Side-chain changes in a minibinder against the C-terminal domain of a bacterial AMP-binding enzyme

The surface in question, on the C-terminal domain of a bacterial AMP-binding enzyme, consists of a helix, the strands beside it and several surrounding loops. It presents a mixture of charged, polar and hydrophobic side chains to a helical binder of 66 residues.

Target sequence: MDRWKDMYISGGENVYPAEVESVLYQHPDVVLASVVGMPHERWGETGRAFVVLSGRSTATAEELRTWCRERLASYKVPTDVEFLDDLPRNATGKILKKELRTVMSR

Starting binder: SFSVKDALSGLSERDARHLRLLYKLAVEAARRGEGEPYIANFRRQAREYGLSDEDTERIIALIRAA

The predicted pose of the binder on its target:
């Protein structure tokens, strides 16, 4: 799988969702994570993380952003974290980032 | 014949779907030499969802062999 082709540009800097996702998966409360680039008035694009937490978690969006900030350069930190019960997937189980971008852009 | 699908059959449909996705993600990451954070996450969620430690470690062995 060629995950390094999935990229967005934030403030002129390349951001690879796979790198950000790997950091989120290190968090003990994260079950699933997917990062997409979303339009942003100032930066062109920024990252939005869609996260499924474990059922006993009290982690907040700010806590996950701080987790990322401690482990990534500042421009790679998602500007938003959205919690969902599940992530959209195709029949083979692949997370459908196009659906995440469409649903949340409303 | 050990099957990941059969090992997960005692879980709720939602939990089994989550663990199957985590398994696939861990396999993909392991093929890049980046599997250990995904394996640690799989182990944590498998325990949280009630998968036996024995089945969990058998699935992890498959992830590492990928």
């Amino acid at each position: 799988m060629d995950r390094w082709k999935d990229m967005y540009i934030s403030g002129g800097e390349n951001v690879y969702p796979a790198e950000v996702e790997s950091v989120l998966y290190q968090h003990p409360d994260v079950v699933l994570a997917s990062v997409v680039g979303m339009p942003h008035e100032r930066w062109g694009e920024t990252g939005r993380a869609f996260v499924v937490l474990s059922g006993r978690s009290t982690a907040t969006a700010e806590e996950l952003r701080t987790w990322c900030r401690e482990r990534l350069a500042s421009y790679k930190v998602p500007t938003d974290v959205e919690f969902l019960d599940d992530l959209p997937r195709n029949a083979t189980g692949k997370i459908l980032k196009k659906e995440l971008r469409t649903v949340m852009s409303r | 014949s050990f099957s990941v699908k059969d090992a997960l059959s005692g879980l709720s449909e939602r939990d089994a779907r989550h663990l199957r996705l985590l398994y696939k993600l861990a396999v993909e990451a392991a093929r890049r030499g980046e599997g250990e954070p995904y394996i640690a996450n799989f182990r944590r969620q498998a325990r949280e969802y009630g998968l036996s430690d024995e089945d969990t470690e058998r699935i992890i062995a498959l992830i590492r062999a990928a």

None of these binders has been made or assayed, and all structures and outcomes are computed. Each trial alters the incumbent, the best design up to that point, and is compared with it. The starting binder has no reliably modelled position on the target, so its contacts cannot be assigned.

Trial 1. K24F replaces a lysine in the binder's second helix with an aromatic residue. Predicted affinity is lower. The variant's position is also uncertain, so no contact explains the loss.

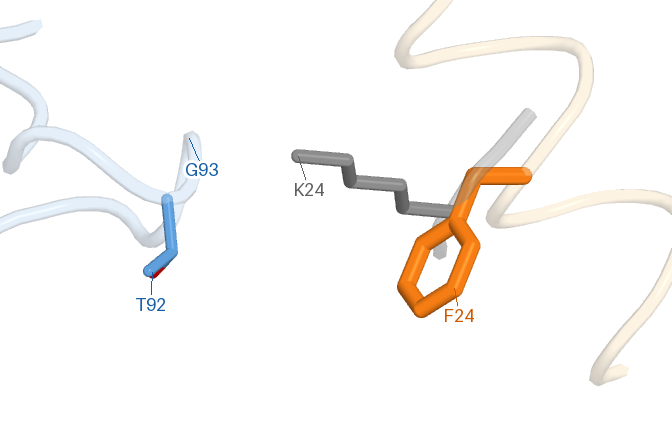
K24F beside target Thr92 and Gly93, with the old side chain gray, the new one orange and target residues blue. In every panel, a dashed line is a polar contact in that particular model; the text follows the consensus of the predictions, so the two can differ.

Trial 2. L22I branches a second-helix side chain closer to the backbone, while R44L removes a charge from the third helix. The pair is predicted to bind worse. The placement remains unresolved, and the two effects cannot be separated.

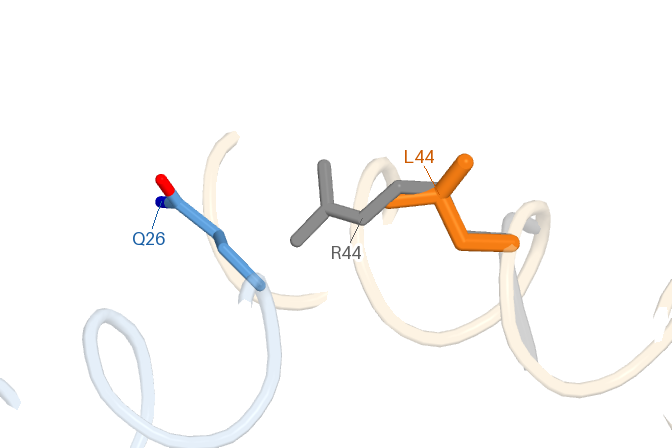
R44L near target Gln26, with the old binder superimposed on the new pose.

Trial 3. L21M exchanges a second-helix leucine for the more flexible methionine. Predicted affinity is about the same. No definite binding mode emerges, and Leu21 stays.

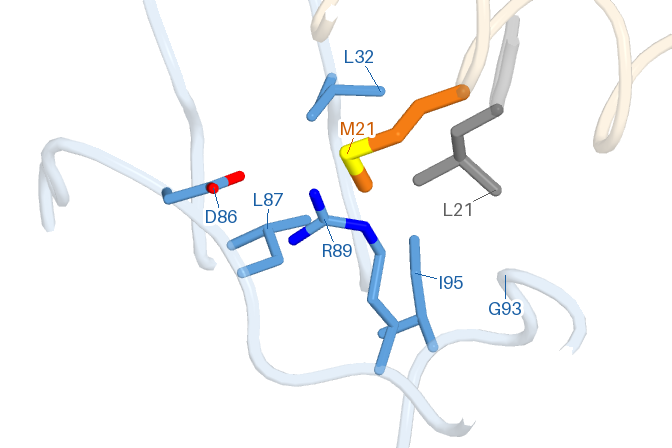
L21M with target Leu32, Asp86, Leu87, Arg89, Gly93 and Ile95.

Trial 4. L25Y introduces a phenolic ring one turn further along that helix. The predicted effect is roughly neutral. The larger side chain does not settle the binder's position and is not kept.

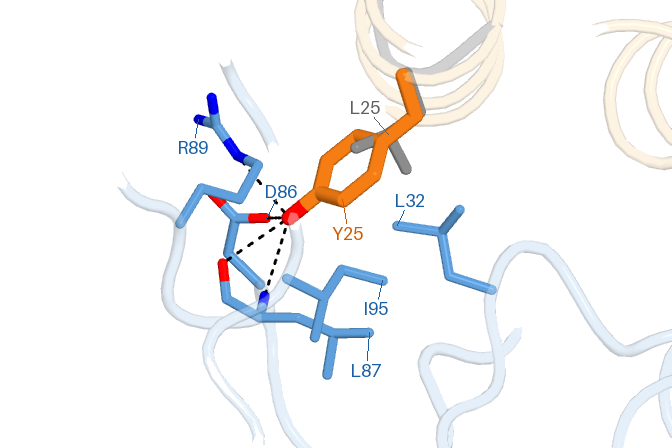
L25Y near target Leu32, Arg89 and Ile95, with the old binder overlaid on the new pose.

Trial 5. E28Q neutralizes an acid in the second helix, and Q45M makes a third-helix position hydrophobic. This variant is a poorer predicted binder. Its contacts are too uncertain to implicate either change.

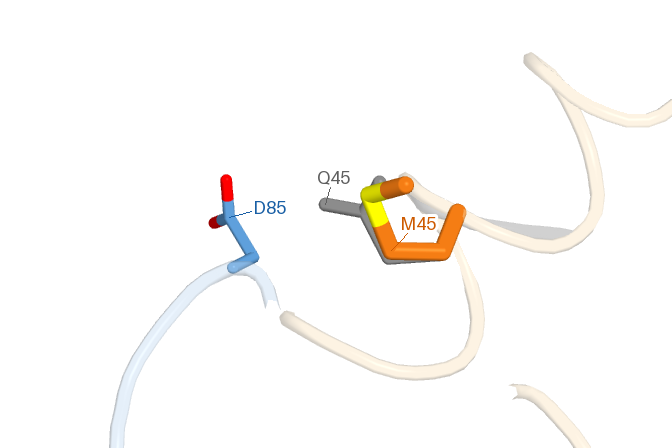
Q45M near target Asp85, with the old binder superimposed on the new pose.

Trial 6. Q45D gives the same third-helix position a short, acidic side chain. Predicted affinity is lower. Aspartate tends to weaken helices, which may contribute, but there is no dependable interface to examine.

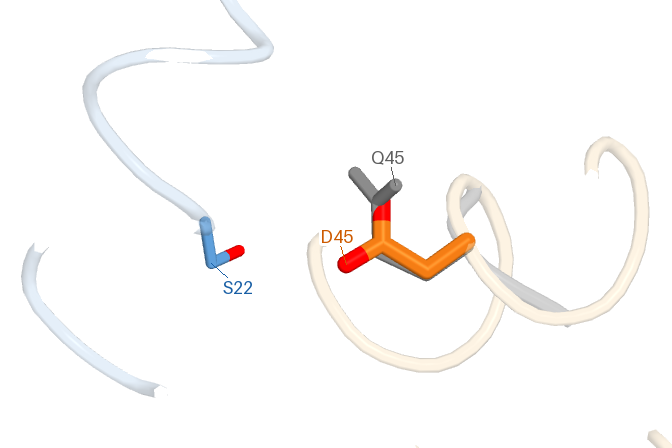
Q45D near target Ser22, with the old binder overlaid on the new pose.

Trial 7. E28L substitutes leucine for the binder's Glu28. The predicted effect is negative, and the placement is still unclear. Both variants lacking this acid have lost ground, although only this one isolates the position.

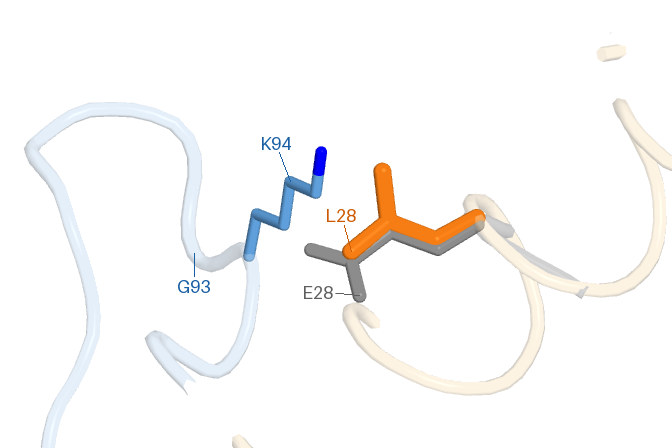
E28L near target Gly93 and Lys94, with the old binder superimposed on the new pose.

Trial 8. E34D shortens an acid at the start of the third helix by one methylene group. The variant is predicted to bind better and becomes the incumbent. A defined binding mode now appears, in which Asp34 hydrogen-bonds to Ser22 on the target's helix. The shorter side chain plausibly holds its carboxylate at a suitable distance from that hydroxyl, with less freedom to lose on binding.

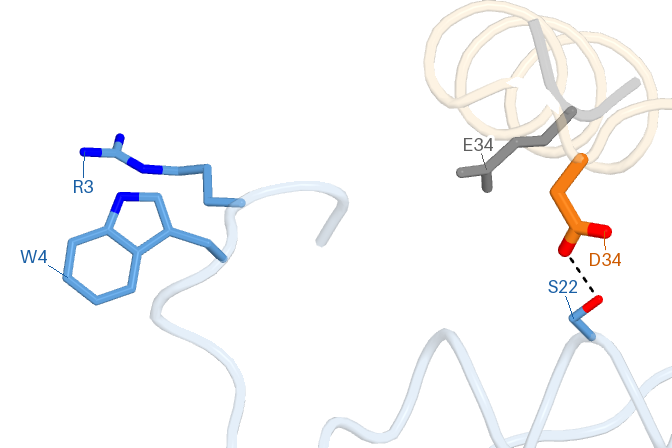
E34D with target Arg3, Trp4 and Ser22.

Trial 9. K24F is applied to the Asp34 design, where Lys24 has no persistent partner on the target. It is predicted to bind worse. The binder's position becomes uncertain again, which the loss of a direct contact cannot explain.

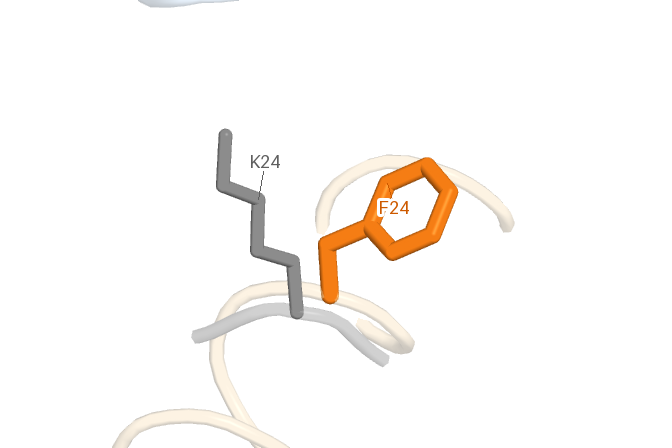
K24F, with no target residue near enough to be drawn.

Trial 10. Y38F removes the hydroxyl from a third-helix tyrosine that rests against target Ser22 and Tyr25 and hydrogen-bonds to the Ser22 backbone. Predicted affinity is lower. The variant has no well-defined placement despite keeping the ring, suggesting that the hydroxyl helps to locate the binder.

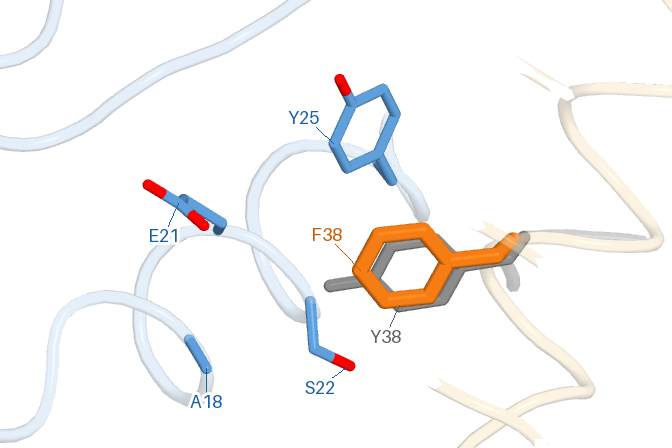
Y38F with target Ala18, Glu21, Ser22 and Tyr25.

Trial 11. P37Y replaces a third-helix proline lying against target Tyr25 and Gln26. The result is a poorer predicted binder, with an unresolved interface. Tyrosine may be too bulky here, or proline's rigidity may help to shape the beginning of the helix.

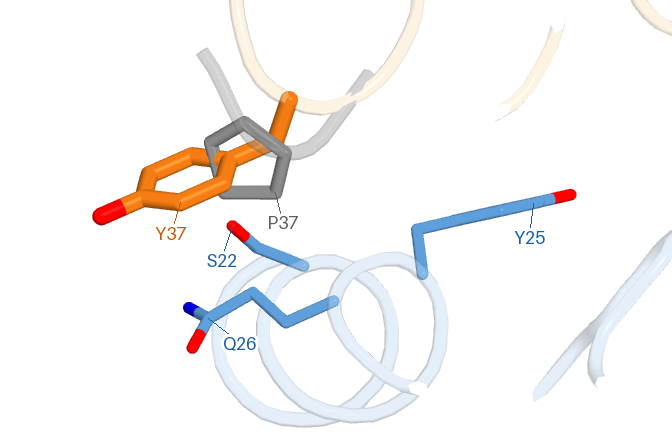
P37Y with target Ser22, Tyr25 and Gln26.

Trial 12. Y38K puts a flexible, charged chain in place of the binder's tyrosine against target Ser22 and Tyr25. Predicted affinity is much lower, and no reliable placement survives. The loss exceeds that with phenylalanine, suggesting that the ring contributes as well as the hydroxyl.

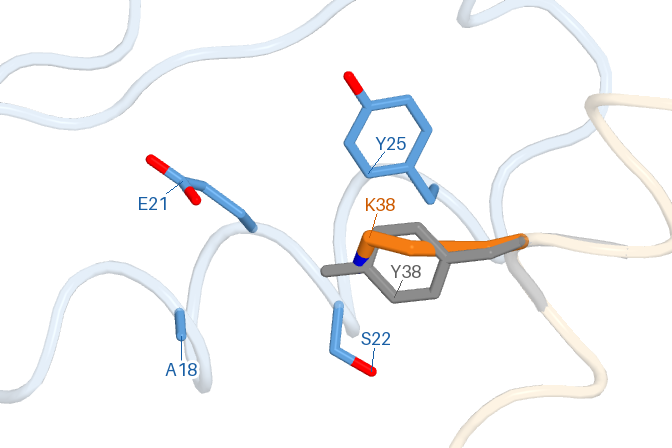
Y38K near target Ala18, Glu21, Ser22 and Tyr25, with the variant overlaid on the earlier design's pose.

Trial 13. H18N replaces a second-helix histidine, which lies against target Leu32, with a smaller amide. This design is predicted to bind far better and becomes the incumbent. Asn18 hydrogen-bonds to target Arg89, and binder Arg17 gains a salt bridge to Asp86. Binder Arg44 also moves its hydrogen bond from the backbone of target Pro28 to that of Tyr25. The smaller residue probably lets the binder reseat itself, so that the benefit extends beyond one new bond.

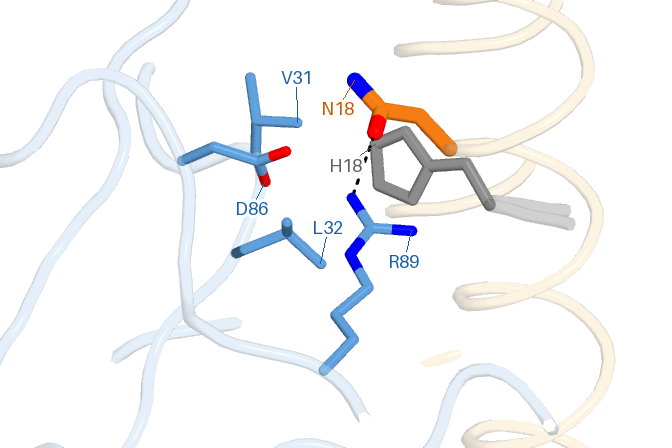
H18N with target Val31, Leu32, Asp86 and Arg89.

Trial 14. N41L exchanges a third-helix asparagine for a hydrophobic residue of similar size. The asparagine contacts target Tyr25 and hydrogen-bonds to the backbone of Val31. The predicted effect is strongly negative. The binding mode is no longer defined, probably because leucine cannot satisfy the backbone group that the amide engages.

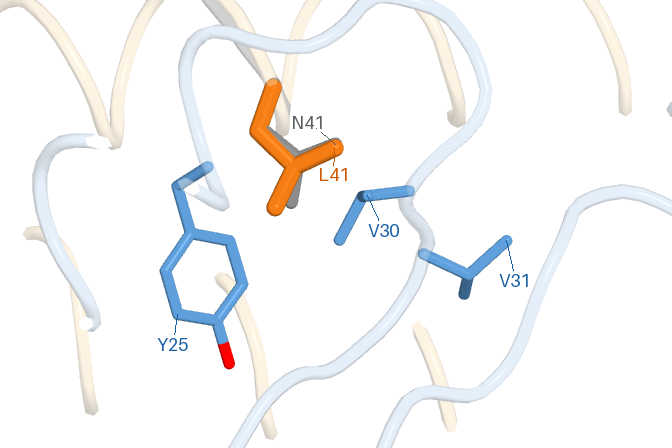
N41L near target Tyr25, Val30 and Val31, with the variant superimposed on the earlier design's pose.

Trial 15. L22I and R32E both alter the second helix. Leu22 contacts target Leu32, while Arg32 lies close to the like-charged target Arg3. The pair gives a better predicted binder and is carried forward. Ile22 keeps the Leu32 contact, and Glu32 lies against Arg3, forms a salt bridge with it and hydrogen-bonds to Trp4. Binder Asp34 also pairs with Arg3, and Asn18 gains contact with target Val31. Turning repulsion into attraction is the likeliest explanation, although neither change is tested alone.

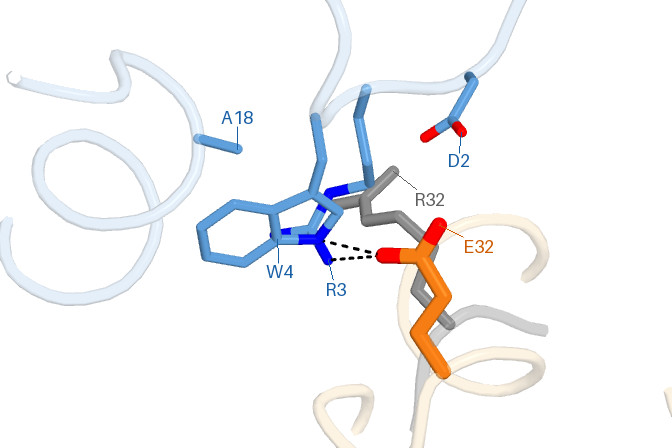
R32E with target Asp2, Arg3, Trp4 and Ala18.

Trial 16. L21M accompanies E32R. Binder Leu21 sits against target Leu32, Arg89 and Ile95, and Glu32 engages Arg3 and Trp4. Predicted affinity is far lower. Met21 still reaches Leu32 and Ile95, with Gly93 and Lys94 in place of Arg89, but Arg32 only grazes Ala18. The salt bridge from Asp34 to Arg3 and the contact of Ile22 with Leu32 also disappear. Loss of the acidic pairing with Arg3 is a plausible cause, though methionine may share responsibility.

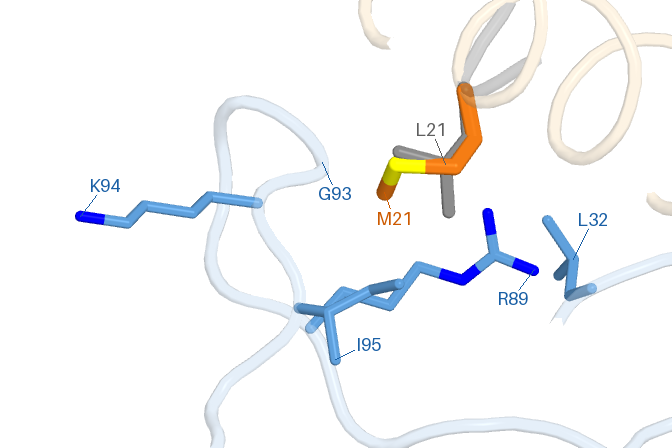
L21M with target Leu32, Arg89, Gly93, Lys94 and Ile95.

Trial 17. L21M is combined with L25A. Leu21 contacts target Leu32, Arg89 and Ile95, whereas binder Leu25 merely brushes target Tyr25. The variant is predicted to bind much worse and has no dependable placement. Methionine may fit the hydrophobic patch less well, or Leu25 may support the binder's own packing; this trial cannot distinguish the two.

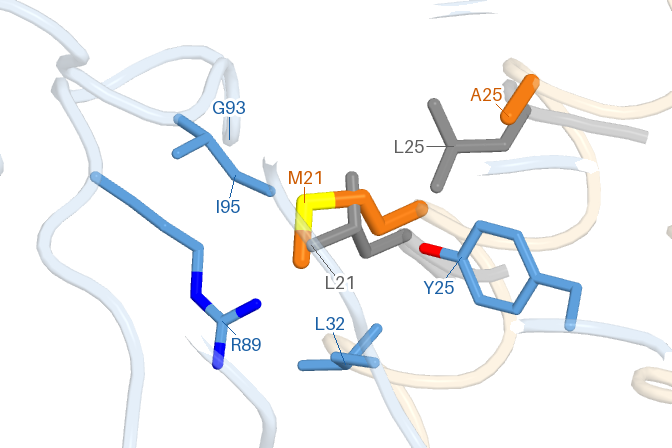
L21M and L25A with target Tyr25, Leu32, Arg89, Gly93 and Ile95.

Trial 18. K24F is applied to the present incumbent, in which Lys24 hydrogen-bonds to the backbone of target Thr92. It is a far poorer predicted binder. Phe24 finds no lasting partner, and the distant salt bridge between binder Asp34 and target Arg3 is lost. The missing hydrogen bond may account for the size of the loss, but phenylalanine is also unfavorable in trials 1 and 9, where no such bond is evident, so it probably suits the position poorly in other ways.

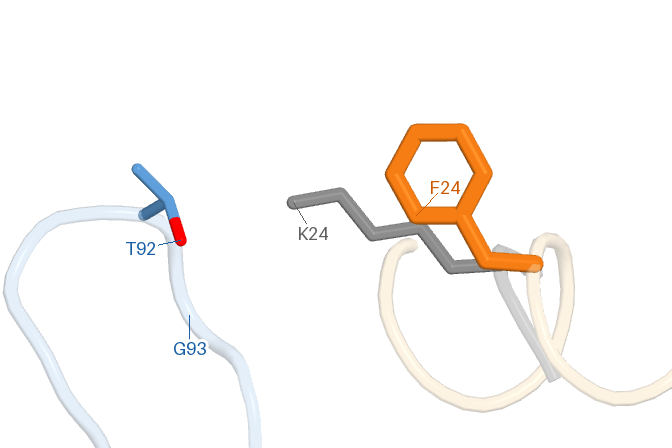
K24F with target Thr92 and Gly93.

The best design overall is that of trial 15, carrying H18N, L22I, R32E and E34D. It is predicted to bind far better than the starting binder, and its interface is modelled with confidence.

Final binder: SFSVKDALSGLSERDARNLRLIYKLAVEAAREGDGEPYIANFRRQAREYGLSDEDTERIIALIRAA

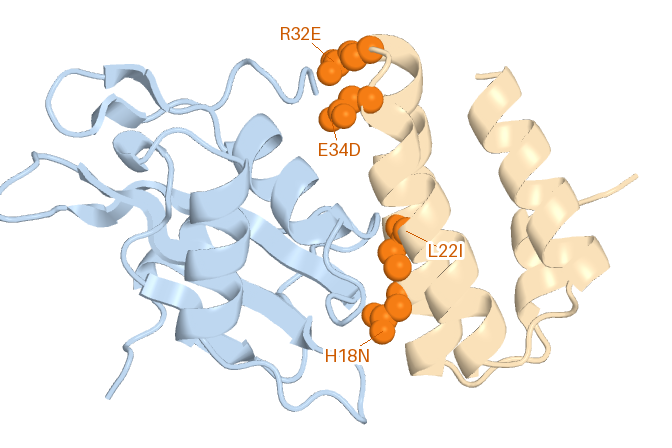
The final complex, with the target pale blue, the binder pale orange and side chains that differ from the start as orange spheres.

The predictions favor a binder that surrounds a modest hydrophobic contact with well-placed polar groups. Leu21 and Ile22 of the binder cover target Leu32, with Leu21 extending to Ile95. On one side, target Arg3 is best met by acids, Glu32 and the short Asp34, which also hydrogen-bond to Trp4 and Ser22 respectively. On the other, a small amide at binder position 18 engages Arg89, Arg17 pairs with Asp86, and Lys24 reaches the Thr92 backbone. Along the target's helix and the adjoining strand, the preferred binder residues are the compact Pro37, a tyrosine at 38 and an asparagine at 41 that bonds to the Val31 backbone, with Arg44 contacting further backbone groups.

The predictions argue against a positive charge facing target Arg3, a large ring at binder position 37, lysine at 38, and hydrophobic replacements for the hydrogen-bonding side chains at 24, 38 and 41. They also support keeping Glu28 and offer no reason to replace Leu21 or Leu25.